The surface this antibody covers consists mainly of a helix and a neighbouring strand, with nearby loops, on a bacterial DUF6883 domain-containing protein.

Target sequence: MLLENANKAIIDIRKLRDYCLSKSHPRGKHKANVFEKVINLEAKDANKLKVLLYKAVNNSDAKFLTKDNFGSRYQIDFQIENNNKIATIRSLWIVRNEDGIPRLITCYVL

Starting antibody Fv: VH: EVQLQQSGAELVKPGASVKISCKASGYDITNDYMNWVKQSRGKSLEWIGYIIPYNGRTNYNQRFKGKATLTVDKSSSTAYIQLNSLTSEDSAVYYCARERLFSIDGKVYWGQGTSVTVSS VL: DIVMTQTTSSLSASLGDRVTISCRASQDLQEMLNWYQQKPDGTVKLLLYYAKYLYSGVPSRFSGSGSGTDYSLTISNLEPEDIATYYCQQFLPRRWTFGGGTKLEIK

The structures and verdicts here all come from prediction, not from measurement. Numbering runs sequentially along each chain, without an antibody numbering scheme. Each round makes its swaps in the incumbent, the best design so far.

Q: What happens when light-chain Tyr53, in CDR-L2, is swapped to His?

A: The swap is predicted to be harmful. The tyrosine rests against target Lys48, whereas histidine finds no lasting contact. The larger ring probably covers the lysine's hydrocarbon stem better. The starting design stays.

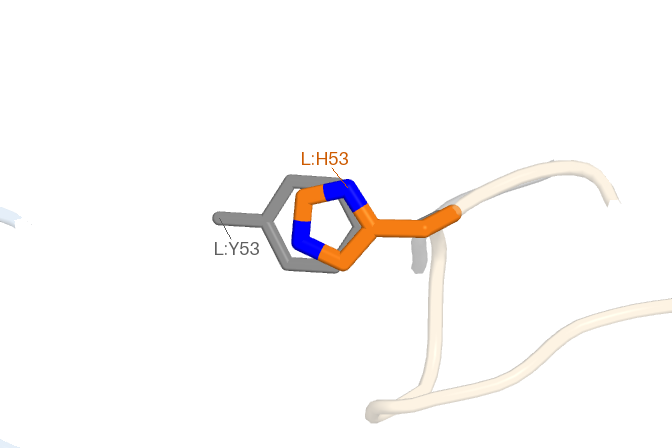
Light-chain Tyr53 to His, with the old binder overlaid on the new pose, the old side chain gray and the new orange; target residues, blue in other close-ups, are too distant to appear. Here and below, any dashes link polar atoms that lie close in one sampled model; the text goes by what most predictions agree on, which may be fewer bonds.

Q: What about light-chain Tyr53 to Arg?

A: Predicted affinity is much lower. Arginine replaces the ring's contact with a positive charge close to target Lys48, and the antibody shifts on the target. Repulsion between like charges is a likely cause, and the tyrosine stays.

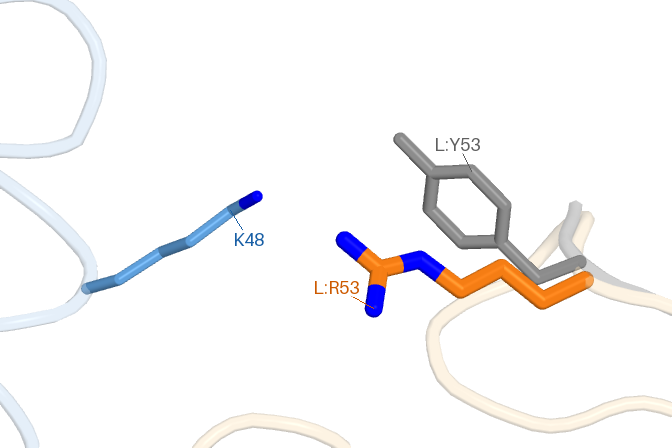
Light-chain Tyr53 to Arg beside target Lys48, with the old binder overlaid on the new pose.

Q: How does heavy-chain Phe102 to Trp, in CDR-H3, fare?

A: The predicted effect is negative. Phenylalanine lies between helix and strand, touching target Lys55, Ala56, Phe78, Gln79 and Ile80. Tryptophan keeps the backbone hydrogen bond to target Glu81 but packs only against Phe78 and Gln79. Its double ring may be too broad to seat fully, and it is dropped.

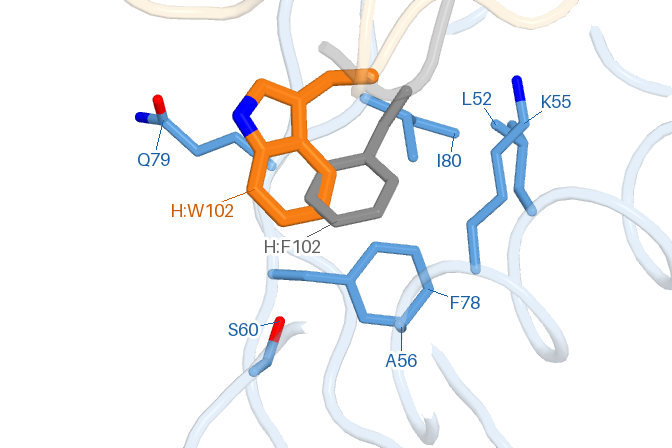
Heavy-chain Phe102 to Trp among target Lys55, Ala56, Phe78, Gln79 and Ile80.

Q: This round pairs heavy-chain Ser103 to Phe, in CDR-H3, with light-chain Met32 to Arg, in CDR-L1. What follows?

A: The pair is predicted to be very harmful and is discarded. In the incumbent, the serine grazes target Leu52 and Glu81, and the methionine lies on target Val51 and Tyr54. The variant cannot be placed reliably, so its contacts are unknown. Crowding by the ring or a charge on hydrophobic surface could be responsible, but neither swap can be singled out.

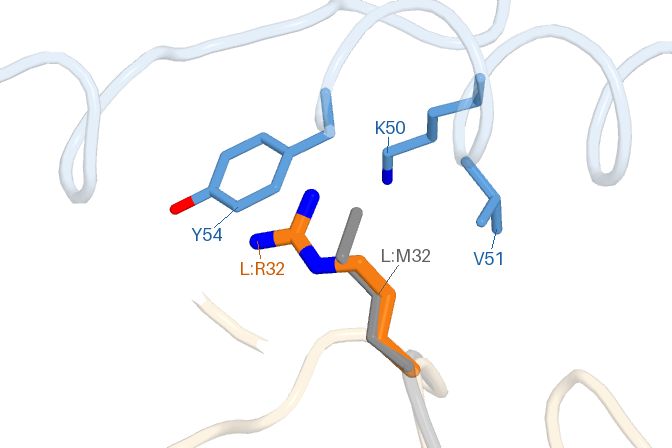
Light-chain Met32 to Arg, overlaid on the earlier pose near target Lys50, Val51 and Tyr54.

Q: What comes of heavy-chain Glu99 to Asp, in CDR-H3, together with light-chain Tyr53 to Glu?

A: Predicted affinity is lower, so neither is kept. The shorter aspartate preserves the salt bridge to target Lys55. The new glutamate, despite its opposite charge, forms no stable pair with target Lys48. Losing the tyrosine's contact is again a plausible cost, though the round does not separate the swaps.

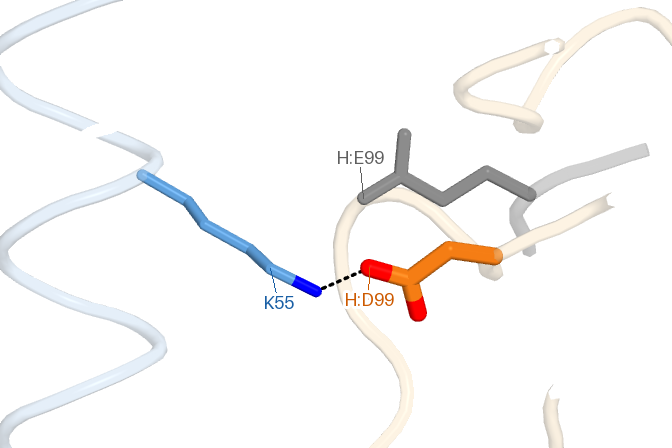
Heavy-chain Glu99 to Asp beside target Lys55.

Q: What does heavy-chain Thr30 to Pro do in CDR-H1?

A: It is predicted to be helpful and joins the incumbent. Neither residue holds a contact with the target. Elsewhere, light-chain Tyr49 reaches target Lys48 while light-chain Arg94 leaves target Leu2. Proline restricts the backbone and may steady the loop, but the contacts do not clearly explain the gain.

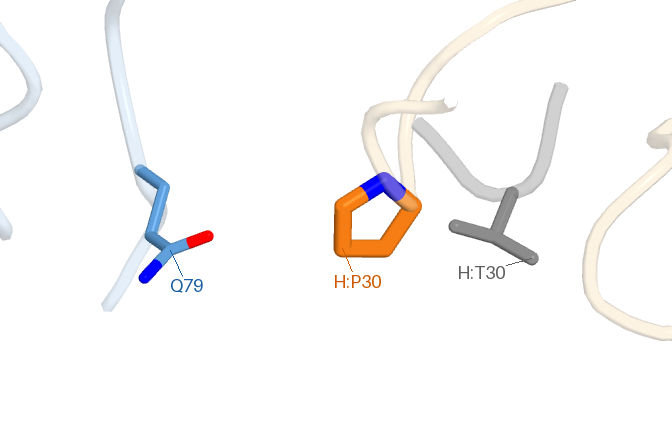
Heavy-chain Thr30 to Pro near target Gln79.

Q: How does the design respond to light-chain Met32 to Ile?

A: Predicted affinity is about the same. Isoleucine, also hydrophobic, still covers target Val51 and Tyr54 and adds Lys55, while light-chain Tyr50 loses touch with target Lys48. Gains and losses seem to balance, and methionine stays.

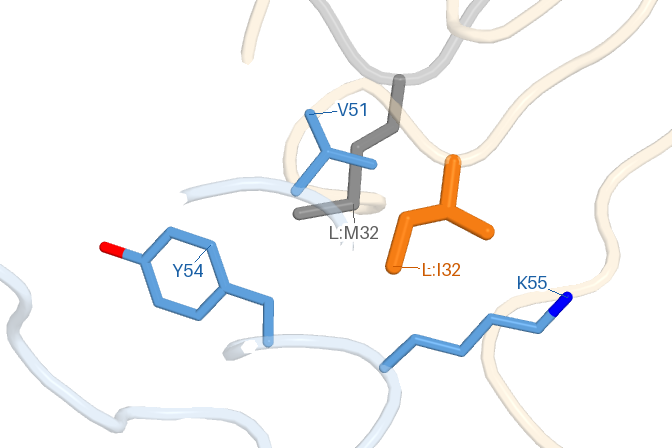
Light-chain Met32 to Ile with target Val51, Tyr54 and Lys55.

Q: And heavy-chain Leu101 to Gln, in CDR-H3?

A: The swap is predicted to be harmless, but is not adopted. Glutamine gives up leucine's packing against target Lys55 and Asn59 while retaining the backbone hydrogen bond to Lys55. The backbone may matter more here than the side chain.

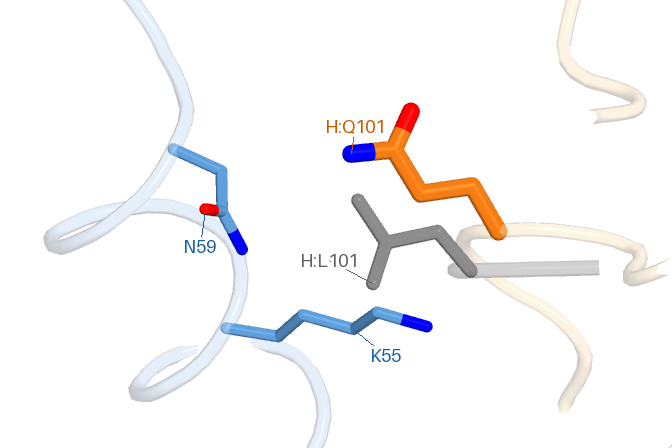
Heavy-chain Leu101 to Gln with target Lys55 and Asn59.

Q: What is the effect of light-chain Met32 to Val?

A: The predicted effect is positive, and valine is carried forward. It keeps target Tyr54 but lets go of Val51. Meanwhile heavy-chain Ile29, Phe102 and Ile104 gain contacts with target Ile86, Gln79 and Ile80 respectively, although other contacts lapse. Being smaller than methionine or isoleucine, valine may let the antibody settle better against the strand.

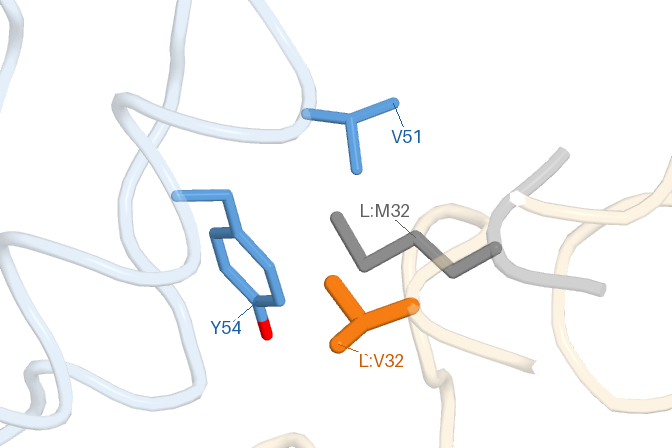
Light-chain Met32 to Val with target Val51 and Tyr54.

Q: What results from heavy-chain Ile29 to Phe, in CDR-H1?

A: This is predicted to be harmful. Isoleucine touches target Glu81 and Ile86, but phenylalanine holds neither. The pose moves, and heavy-chain Leu101 loses its backbone hydrogen bond to target Lys55. The ring is probably too bulky for this spot, and the incumbent stands.

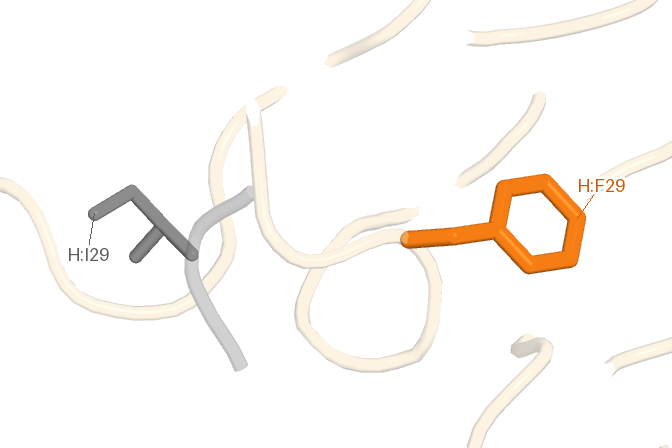
Heavy-chain Ile29 to Phe, with the old binder overlaid on the new pose and no target residue in range.

Q: In the same loop, how does heavy-chain Asn31 to His turn out?

A: The predicted effect is neutral. Asparagine hydrogen-bonds to the backbone of target Gln79, and histidine both bonds to and leans on that residue. One polar partner apparently substitutes for another, and asparagine remains.

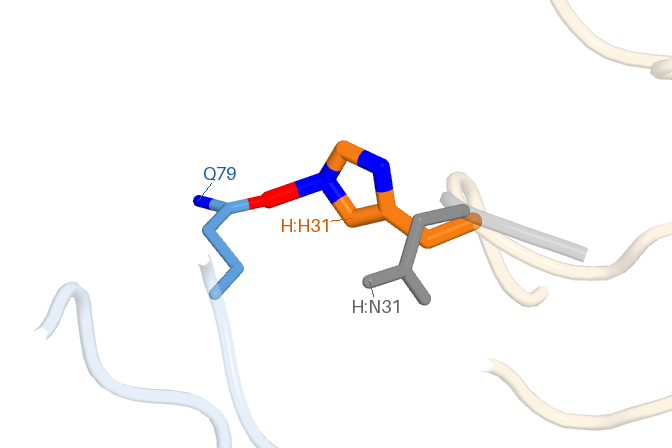
Heavy-chain Asn31 to His beside target Gln79.

Q: Suppose heavy-chain Ile29 to Phe is combined with light-chain Tyr55 to Lys, in CDR-L2. What then?

A: Predicted affinity is far lower, and both are dropped. The isoleucine's contacts with target Glu81 and Ile86 vanish again as the pose moves. The loss is larger than with phenylalanine alone, suggesting that the lysine adds harm. Contacts do not show why, since neither residue at light-chain position 55 steadily meets the target.

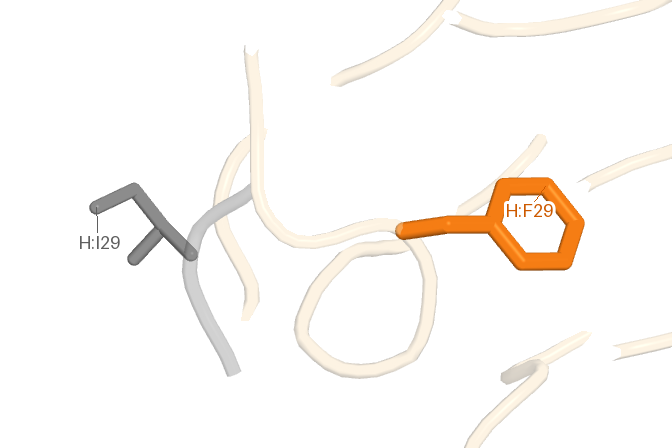
Heavy-chain Ile29 to Phe in the paired variant, with the old binder overlaid on the new pose and no target residue in range.

Q: What follows from heavy-chain Leu101 to Phe together with light-chain Phe91 to Asp, in CDR-L3?

A: Predicted affinity is higher, and both enter the incumbent. Light-chain Phe91 merely rests against target Lys55, whereas aspartate forms a salt bridge with it. Heavy-chain Phe101 keeps leucine's packing and backbone bond to that lysine and also reaches target Asn59. Pairing the lysine's charge is an attractive explanation, but neither swap is tested alone.

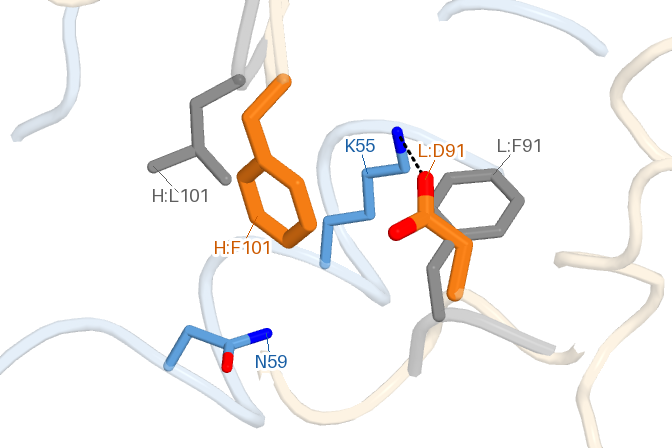
Heavy-chain Leu101 to Phe and light-chain Phe91 to Asp with target Lys55 and Asn59.

Q: How does heavy-chain Ile29 to Val compare with the incumbent?

A: It is predicted to be harmless. By now isoleucine only brushes target Glu81, Asn84 and Ile86, so valine's lack of contact probably costs little. A smaller side chain appears tolerable here, though isoleucine stays.

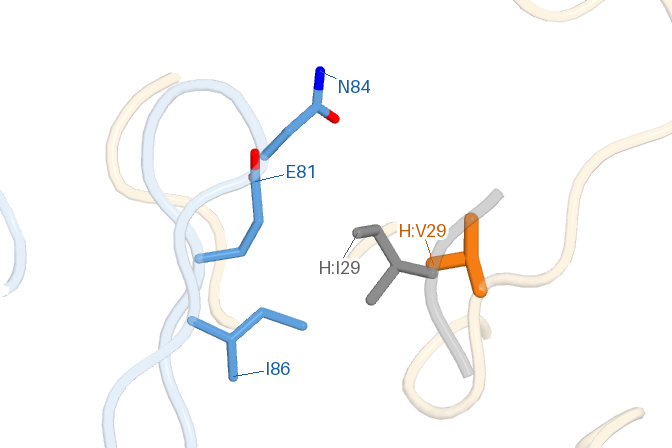
Heavy-chain Ile29 to Val near target Glu81, Asn84 and Ile86.

Q: What about heavy-chain Ile104 to Val, in CDR-H3?

A: Predicted affinity hardly moves, leaving the incumbent in place. Both residues nestle against target Leu41, Lys48, Leu52 and Asn82 and bond backbone to backbone with Glu81. The shorter branched side chain seems sufficient for this largely hydrophobic site.

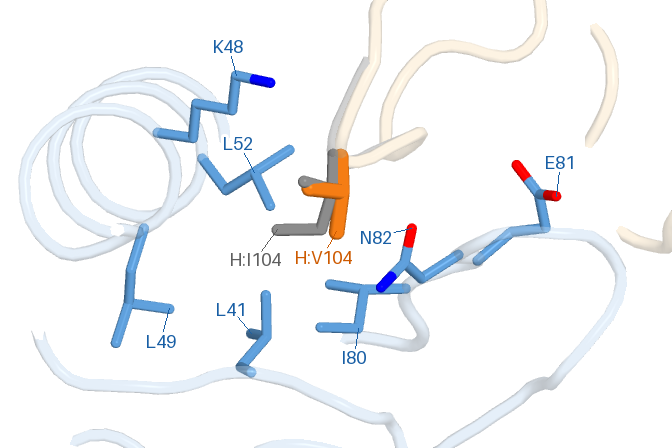
Heavy-chain Ile104 to Val among target Leu41, Lys48, Leu52, Glu81 and Asn82.

Q: What does heavy-chain Phe101 to Thr do?

A: The predicted effect is negligible, and phenylalanine stays. Threonine loses the packing against target Lys55 and Asn59 but keeps the backbone bond, as glutamine does. The ring thus looks dispensable, which points indirectly to light-chain Asp91 as the main source of the earlier pair's gain.

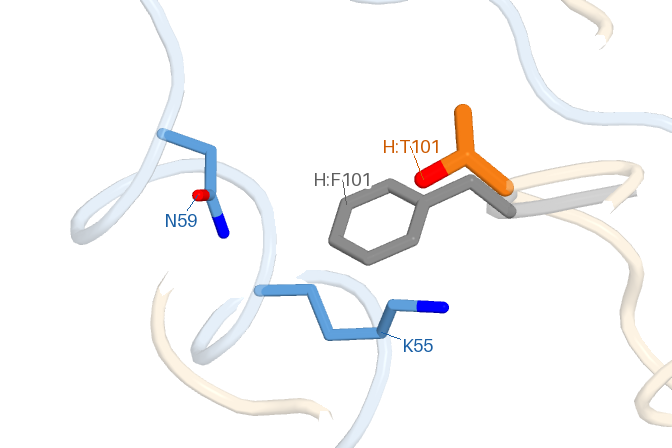
Heavy-chain Phe101 to Thr with target Lys55 and Asn59.

Q: How do light-chain Gln30 to Asn, in CDR-L1, and light-chain Pro93 to Thr, in CDR-L3, fare together?

A: They are predicted to be harmless and are not carried forward. Asparagine still touches target Tyr54 but lacks glutamine's hydrogen bond to it. Threonine, like proline, only skims target Asn59. Neither the bond nor the proline appears essential.

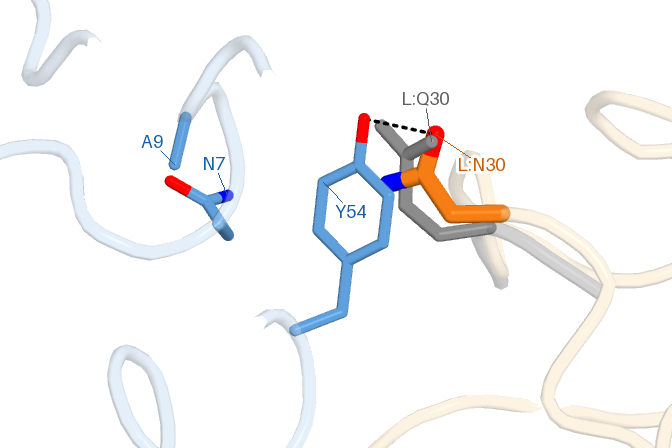
Light-chain Gln30 to Asn near target Asn7, Ala9 and Tyr54.

Q: What happens with heavy-chain Phe102 to Tyr?

A: Predicted affinity is essentially unchanged, so phenylalanine stays. Tyrosine preserves the contacts with target Lys55, Ala56, Phe78 and Ile80 and the backbone bond to Glu81. It adds a hydrogen bond to target Ser60, whose value may be offset by the cost of stripping water from the hydroxyl.

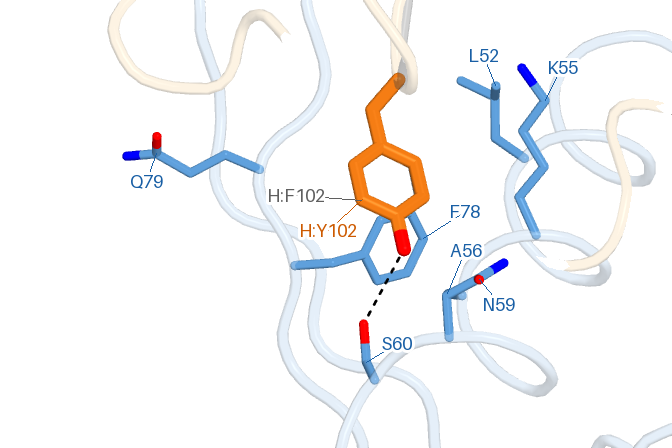
Heavy-chain Phe102 to Tyr among target Lys55, Ala56, Ser60 and Phe78.

The best design carries heavy-chain Thr30 to Pro and Leu101 to Phe, with light-chain Met32 to Val and Phe91 to Asp. Its predicted affinity is far higher than that of the start, and its interface is modelled with confidence.

Final sequence: VH: EVQLQQSGAELVKPGASVKISCKASGYDIPNDYMNWVKQSRGKSLEWIGYIIPYNGRTNYNQRFKGKATLTVDKSSSTAYIQLNSLTSEDSAVYYCARERFFSIDGKVYWGQGTSVTVSS VL: DIVMTQTTSSLSASLGDRVTISCRASQDLQEVLNWYQQKPDGTVKLLLYYAKYLYSGVPSRFSGSGSGTDYSLTISNLEPEDIATYYCQQDLPRRWTFGGGTKLEIK

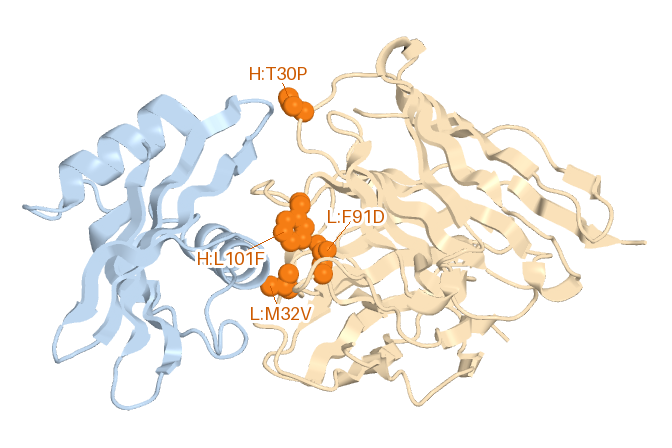
The whole final complex, with the target pale blue, the binder pale orange and side chains that differ from the start as orange spheres.

The predictions favor an interface built around CDR-H3. Heavy-chain position 102 suits a single aromatic ring, Phe or Tyr, between helix and strand, and heavy-chain 104 suits a branched hydrophobic residue, Ile or Val. Both pair their backbones with target Glu81. Target Lys55 is best met by acids, at heavy-chain 99 and light-chain 91, while heavy-chain 101 bonds to it through the backbone and accepts varied side chains.

Around this core, the predictions favor tyrosine at light-chain 53 against target Lys48, a small valine at light-chain 32 against the helix, and proline at heavy-chain 30. They disfavor tryptophan at heavy-chain 102, phenylalanine at heavy-chain 29, and histidine or especially arginine at light-chain 53. Light-chain Glu53, Lys55 and Arg32 and heavy-chain Phe103 also warrant caution, though each appears only in a paired swap.